A nanobody against a Methylobacter helix-turn-helix protein

The binder, a nanobody, covers several helices and neighbouring loops on a helix-turn-helix domain-containing protein from Methylobacter sp. BBA5.1. Every structure and binding outcome here is computed, and none comes from an assay.

Target sequence: MSDIAPTSVAFPVNGTEKLAAKKYIVRLSKEERNDLEGLVRRGKAVAYKRLHAEILLKADVSPLGGQWTDRQISEAFGISTRTVERVRQRLVEKGLEAALERAKQQ

Starting binder: QVQLVESGGGLVQAGGSLRLSCAASGSISDILVMGWYRQAPGKQRELVATIFFEGDIEYADSVKGRFTISRDNAKNTVYLQMNSLKPEDTAVYYCRHLIDRSSRLHGYWGQGTQVTVSS

Backbone model:
Amino acid sequence: MSDIAPTSVAFPVNGTEKLAAKKYIVRLSKEERNDLEGLVRRGKAVAYKRLHAEILLKADVSPLGGQWTDRQISEAFGISTRTVERVRQRLVEKGLEAALERAKQQ
Amino acid sequence: QVQLVESGGGLVQAGGSLRLSCAASGSISDILVMGWYRQAPGKQRELVATIFFEGDIEYADSVKGRFTISRDNAKNTVYLQMNSLKPEDTAVYYCRHLIDRSSRLHGYWGQGTQVTVSS
Repeated sequence: MSDIAPTSVAFPVNGTEKLAAKKYIVRLSKEERNDLEGLVRRGKAVAYKRLHAEILLKADVSPLGGQWTDRQISEAFGISTRTVERVRQRLVEKGLEAALERAKQQ
Repeated sequence: QVQLVESGGGLVQAGGSLRLSCAASGSISDILVMGWYRQAPGKQRELVATIFFEGDIEYADSVKGRFTISRDNAKNTVYLQMNSLKPEDTAVYYCRHLIDRSSRLHGYWGQGTQVTVSS
């Protein structure tokens, strides 16, 4: 029998289990997911935009998303976890178009 | 197919330097990311340095200021200059490239080159 999942996540104290504290959660709408999948499948966009789209599709925590960790994404594409976090941050803070652009180096 | 071949590893004393090279050959169209990973015995593989085709560079915090990544695009070759080496830099170093082939992103790994830093 399937159990009902808890409505909230417990935050255990150190010495037991830690829940991952992850900033900038990517949760794609159906429209956003369709846009990103189309961008990747068509193959016409410049490569870094297709890379950013792949990052978002992997990071998406929704049921249809990849639900990958930043480390898994980093190894799959040969990029830093900082870059992965920046792409997630830009989606959350500035939306899909901004996330598909390259972040400027500081 | 694409092949990545690393060279330049070896045994070196702490404080010394090594220069790694990774040459890419085969059906190469566009290399988007070039970089280096390393794996010490019993540890997870970790990113060391990356360079994007358009020039952006990122380093792991543990190597920043000591390692320098560079490339020669005409030769499809990426380099890692490793200075001020420490025993904790001992690992197999892997070349890692992300290549755009037929409008799809493909990741390739080299076979690895051993770097051993003695105290």

Residues are numbered sequentially along each chain, not by an antibody scheme. Each mutant changes one binder residue and is compared with the running best, initially the starting binder.

Is complex formation favoured or disfavoured by Asp56Arg?

Prediction: Favoured. This CDR2 residue trades a salt bridge with target Arg102 and contact with Gln105 for a hydrogen bond to Thr83. It also approaches the like-charged target Arg86, and binder Glu54 loses its own bridge to Arg102, so the contacts do not readily explain the gain. The mutant becomes the running best.

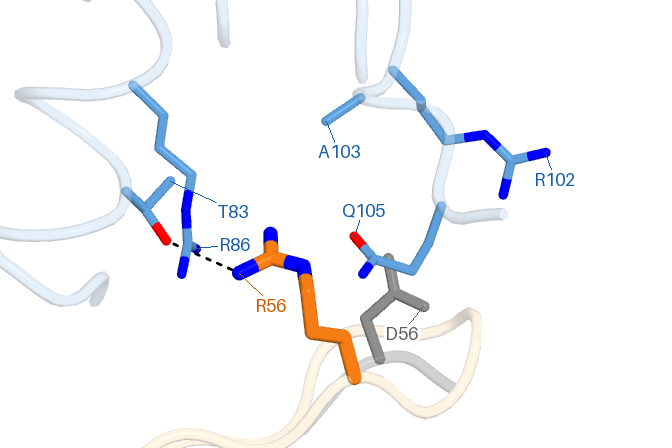
Asp56Arg near target Thr83, Arg86 and Arg102, with the old side chain gray, the new one orange and target residues blue. These views use one predicted model apiece and draw its polar contacts as dashes; the description keeps to bonds found in a majority of the models.

Is the effect of Ser103Gly on affinity positive, negative, or null?

Prediction: Strongly negative. In CDR3, serine touches target Gly43 and hydrogen bonds to its backbone. Glycine loses both interactions, keeping only a backbone hydrogen bond to target Arg50. The hydroxyl may anchor the loop, though framework contacts with target Ser74 and Arg71 also disappear.

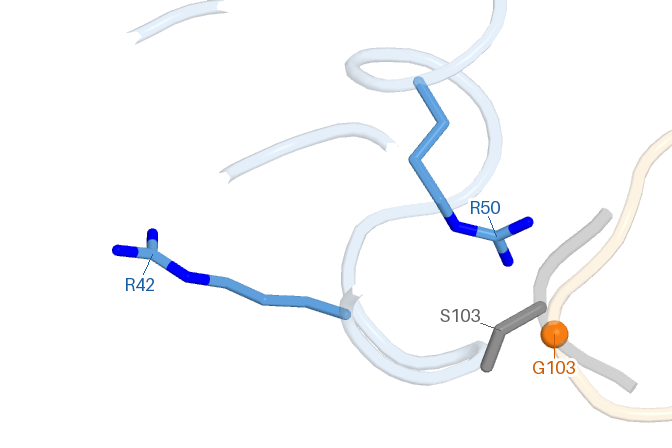
Ser103Gly near target Arg42 and Arg50, with the old binder overlaid on the new pose.

How does predicted affinity change with Leu105Glu?

Prediction: It falls steeply, and the mutant cannot be placed reliably on the target. This CDR3 leucine rests against target Leu51, a nonpolar partner that probably cannot repay the cost of pulling a carboxylate from water.

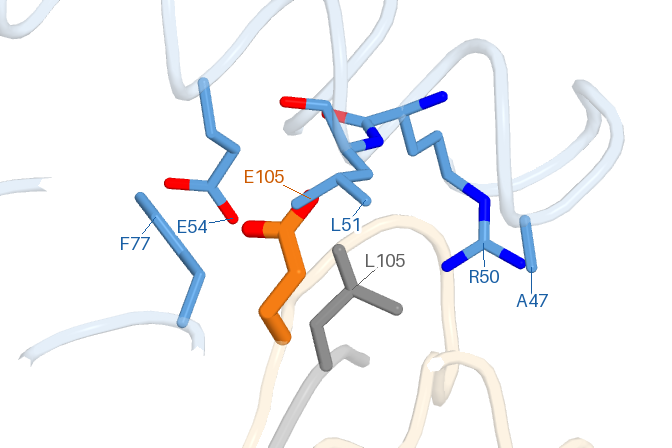
Leu105Glu overlaid on the earlier pose, near target Arg50, Leu51 and Glu54.

Does Val33Tyr favour or disfavour complex formation?

Prediction: It strongly disfavours it, leaving the binding mode uncertain. Valine in CDR1 meets target Ile79, and a large aromatic ring may not fit the same space.

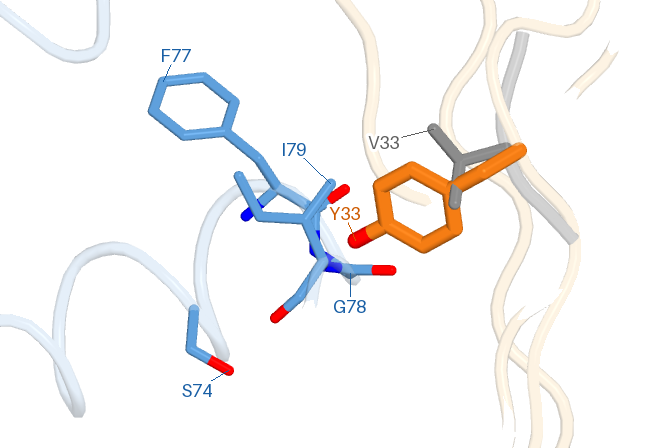
Val33Tyr overlaid on the earlier pose, near target Phe77, Gly78 and Ile79.

Is the effect of Glu54Leu positive, negative, or null?

Prediction: Strongly negative, with no dependable model of the complex. In the running best, this CDR2 glutamate only grazes target Arg102, so direct contacts do not explain the loss. Its charge might still help near that basic residue.

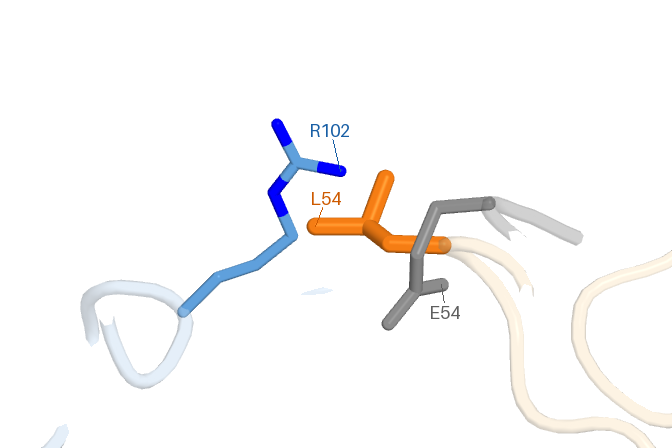
Glu54Leu overlaid on the earlier pose, near target Arg102.

What happens to predicted affinity with Leu32Arg?

Prediction: It drops sharply, and the binder's position becomes doubtful. This CDR1 leucine lies against target Ala47, Tyr48 and Leu51, a largely hydrophobic patch that likely suits a long, charged side chain poorly.

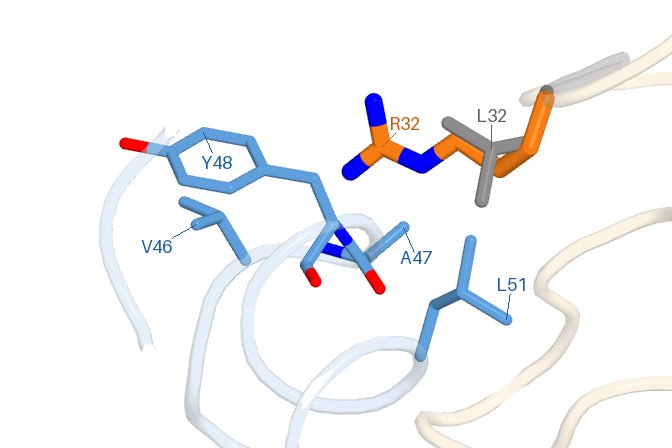
Leu32Arg overlaid on the earlier pose, near target Ala47, Tyr48 and Leu51.

Is complex formation favoured or disfavoured by Val33Ser?

Prediction: Strongly disfavoured, and no trustworthy arrangement emerges. Serine offers little nonpolar surface to replace valine's contact with target Ile79. Together with the tyrosine mutant, this suggests the position needs something both compact and hydrophobic.

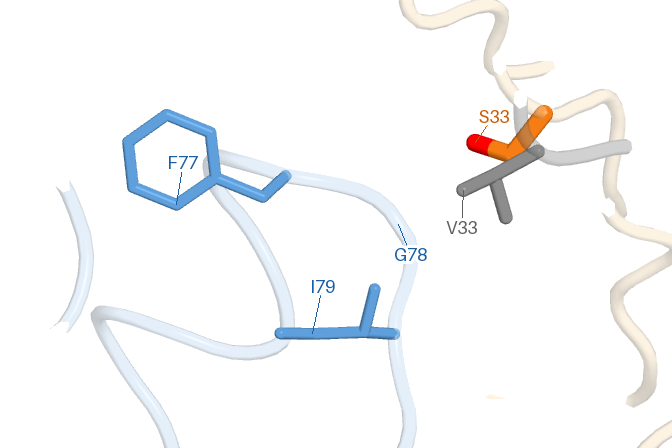
Val33Ser near target Phe77, Gly78 and Ile79.

Does Phe52Tyr have a positive, negative, or null effect on affinity?

Prediction: Negative. The CDR2 ring still touches target Ile79 and Thr83, and tyrosine adds hydrogen bonds to Thr83 and the Ser80 backbone. However, binder Leu32 loses target Tyr48, and binder Tyr37 loses a hydrogen bond to target Ser74. Accommodating the hydroxyl may cost more than its bonds return.

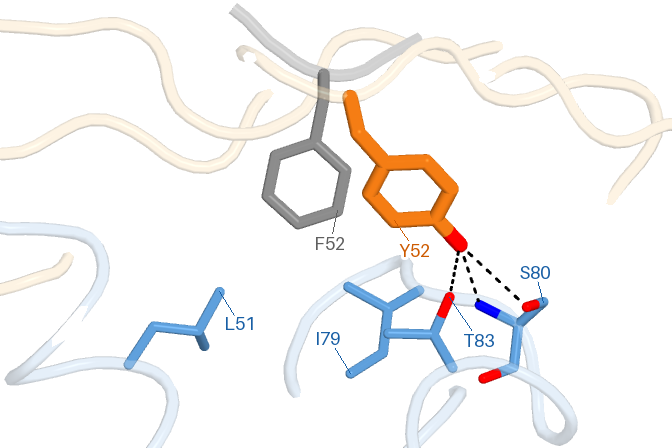
Phe52Tyr near target Ile79, Ser80 and Thr83.

Describe the change in predicted affinity resulting from Arg96Tyr.

Prediction: It falls greatly, and the docking is unreliable. This CDR3 arginine hydrogen bonds to the backbone of target Glu75 and Ala76. Such carbonyls near a helix end suit a positive group with several hydrogen bond donors, which tyrosine probably cannot imitate.

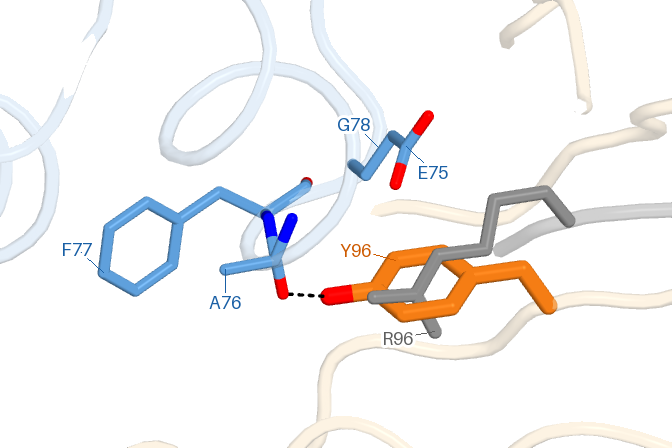
Arg96Tyr near target Glu75, Ala76, Phe77 and Gly78.

Is complex formation helped or hindered by Asp100Asn?

Prediction: Greatly hindered, with the binder's placement unresolved. Aspartate in CDR3 touches target Ala47 and forms a salt bridge with Arg50. Asparagine has nearly the same shape but is neutral, which points to the charge as the important feature.

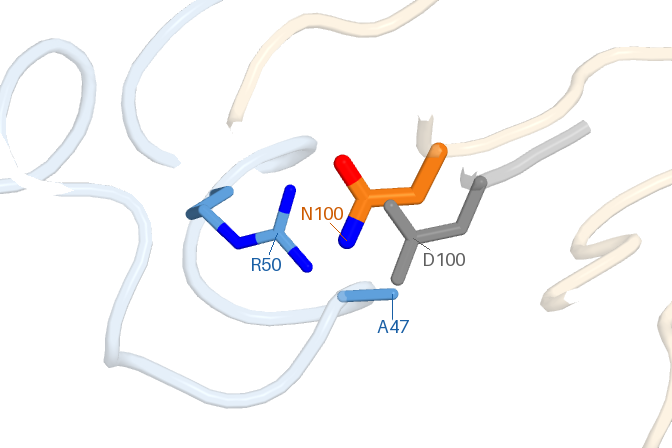
Asp100Asn overlaid on the earlier pose, near target Ala47 and Arg50.

Is the effect of Leu32Ile on affinity positive, negative, or null?

Prediction: Essentially null. Isoleucine keeps target Ala47 but loses Tyr48 and Leu51, while binder Phe52 parts from target Thr83. Similar size and hydrophobicity seem to matter more here than each individual contact. The running best retains leucine.

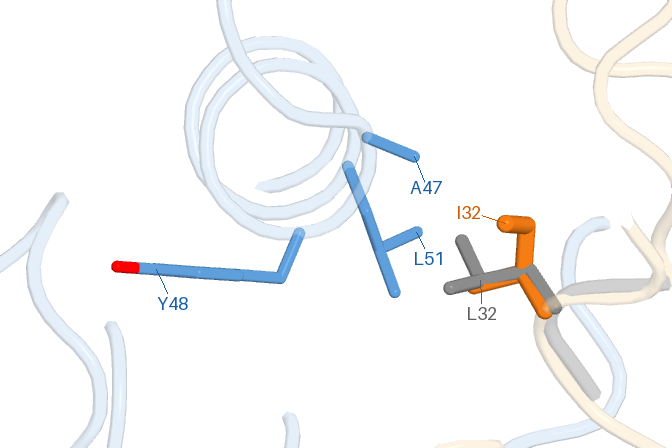
Leu32Ile near target Ala47, Tyr48 and Leu51.

How does predicted affinity respond to Leu32Trp?

Prediction: It falls sharply, and the modelled complex is uncertain. Tryptophan is hydrophobic but may be too bulky for leucine's place against target Ala47, Tyr48 and Leu51. The variants at this position suggest a preference for medium-sized aliphatic side chains.

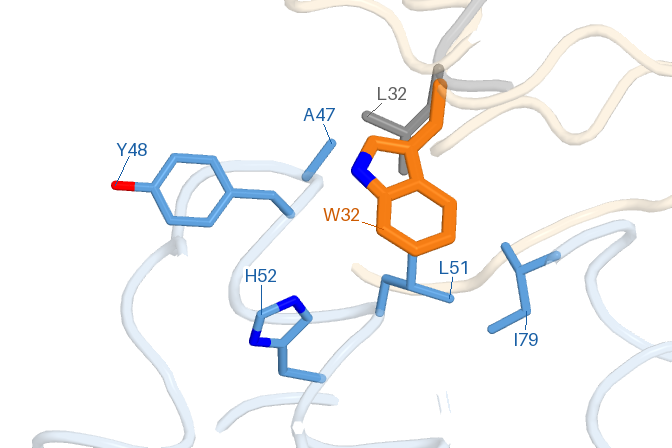
Leu32Trp overlaid on the earlier pose, near target Ala47, Tyr48, Leu51 and His52.

Is complex formation favoured or disfavoured by Phe52Met?

Prediction: Favoured. Methionine preserves the contacts with target Ile79 and Thr83. Binder Arg56 now touches target Arg86 and binder Glu58 touches target Arg82, although binder Tyr37 lets go of target Ser74 and Gly78. A flexible nonpolar chain may let CDR2 settle better than either aromatic ring does. The mutation joins Asp56Arg in the running best.

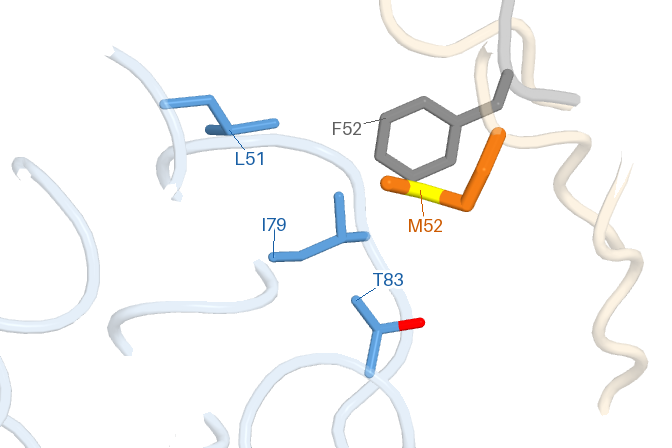
Phe52Met near target Leu51, Ile79 and Thr83.

Is the effect of Phe53Pro positive, negative, or null?

Prediction: Negative. This CDR2 phenylalanine lies against target Tyr48 and Arg102, whereas proline only brushes Tyr48. Binder Thr50 gains a hydrogen bond to the target Gly78 backbone, but binder Arg56 loses contact with target Arg86. Losing the broad aromatic face is a plausible cause.

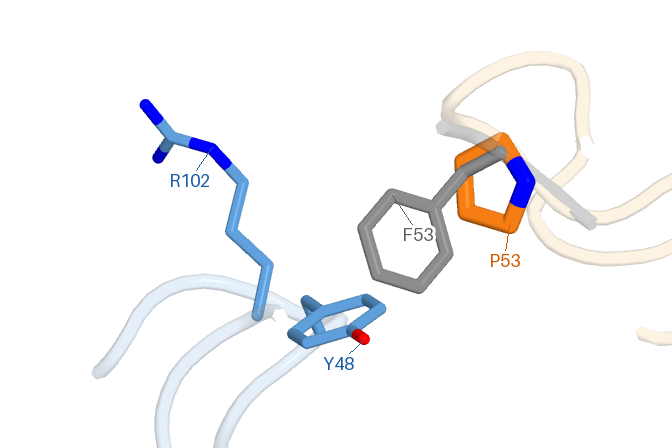
Phe53Pro near target Tyr48 and Arg102.

Describe the change in predicted affinity resulting from Ser103Asp.

Prediction: It falls. Aspartate keeps the contact with target Gly43 and the backbone bond to Arg50, but loses the hydrogen bond to Gly43, as glycine did. That shared loss suggests serine's hydroxyl matters as a donor. Binder Met52 and Arg56 also lose target Thr83 and Arg86, respectively.

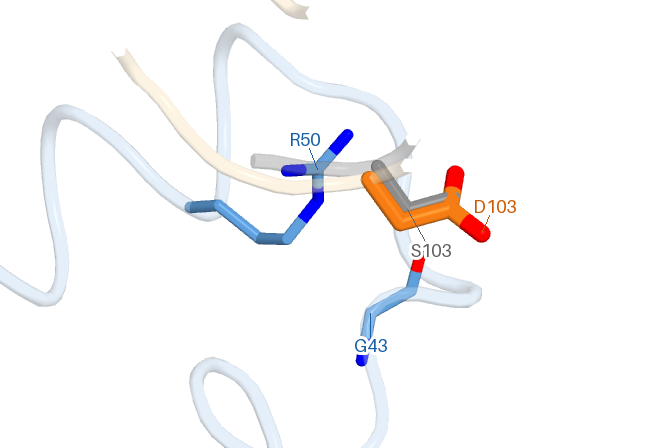
Ser103Asp near target Gly43 and Arg50.

Does Phe53Tyr favour or disfavour complex formation?

Prediction: It strongly favours it. The ring stays against target Tyr48 and Arg102, and tyrosine adds hydrogen bonds to His52 and the Ala103 backbone. These probably outweigh binder Arg56 losing its hydrogen bond to target Thr83. The mutation is carried forward with Asp56Arg/Phe52Met as the running best.

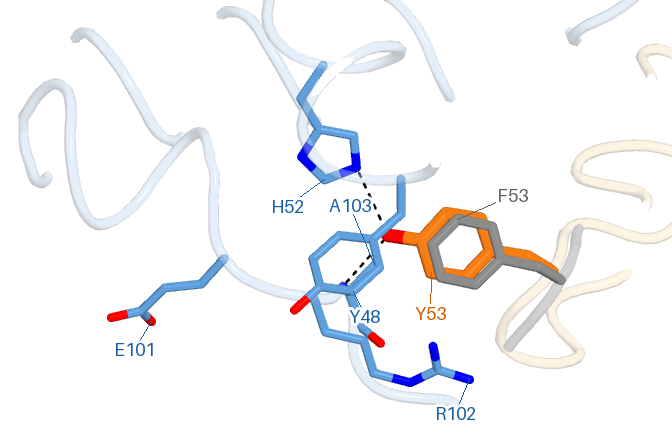
Phe53Tyr near target Tyr48, His52, Arg102 and Ala103.

Is the effect of Arg96Val on affinity positive, negative, or null?

Prediction: Strongly negative. Valine forfeits the hydrogen bonds to the backbone of target Glu75 and Ala76 and scarcely reaches Gly78. Binder Tyr37 regains target Ser74 and Glu75, but binder Leu32, Met52 and Tyr53 each lose an interaction. As with tyrosine, the likely deficit is arginine's reach and charged donor group.

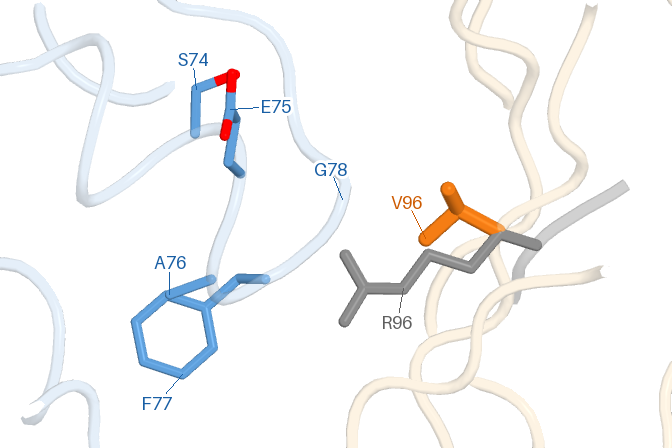
Arg96Val near target Glu75, Ala76 and Gly78.

What happens to predicted affinity with Arg56Gly?

Prediction: It falls steeply. Arginine lies along target Arg86 and Gln106, while glycine only skims Gln105. Binder Leu32 also loses target Tyr48, and binder Tyr53 loses its bond to target Ala103. Arginine's length may support this region despite the neighbouring positive charge.

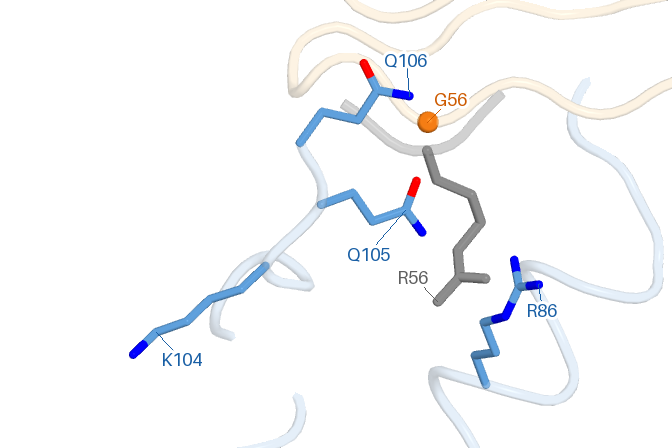
Arg56Gly near target Arg86, Gln105 and Gln106.

The best design overall is Phe52Met/Phe53Tyr/Asp56Arg. It is predicted to bind far better than the starting binder, and its interface is modelled with confidence.

Final binder: QVQLVESGGGLVQAGGSLRLSCAASGSISDILVMGWYRQAPGKQRELVATIMYEGRIEYADSVKGRFTISRDNAKNTVYLQMNSLKPEDTAVYYCRHLIDRSSRLHGYWGQGTQVTVSS

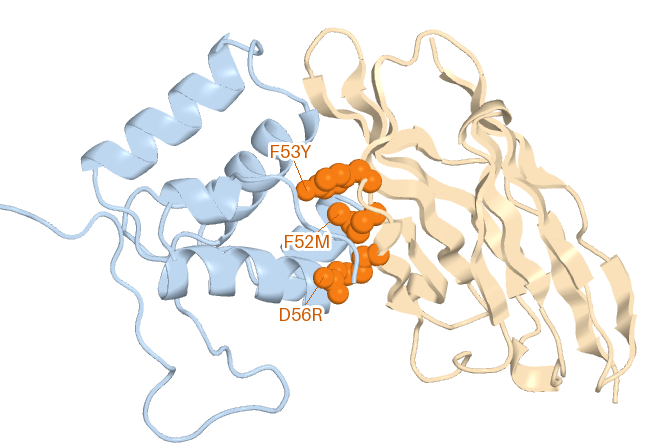
The whole final complex, with the target pale blue, the binder pale orange and side chains that differ from the start as orange spheres.

Against this target, the predictions favour a closely fitted nonpolar centre: binder Leu32 or Ile32 beside target Ala47, Val33 and flexible Met52 against target Ile79, and Leu105 against target Leu51. Around it, they favour precise polar partners. Binder Tyr53 pairs an aromatic face with hydrogen bonds to target His52 and Ala103, Arg96 holds the backbone of target Glu75 and Ala76, Asp100 matches the charge of target Arg50, and Ser103 bonds to target Gly43. Long Arg56 and acidic Glu54 are also preferred, for less clear reasons.

The predictions disfavour charge at binder positions 32 and 105, large rings at 32 and 33, serine at 33, and stripping away the polar anchors. Extra hydrogen bonds are not enough in themselves: adding a hydroxyl to phenylalanine is predicted to help at position 53 and to hurt at position 52.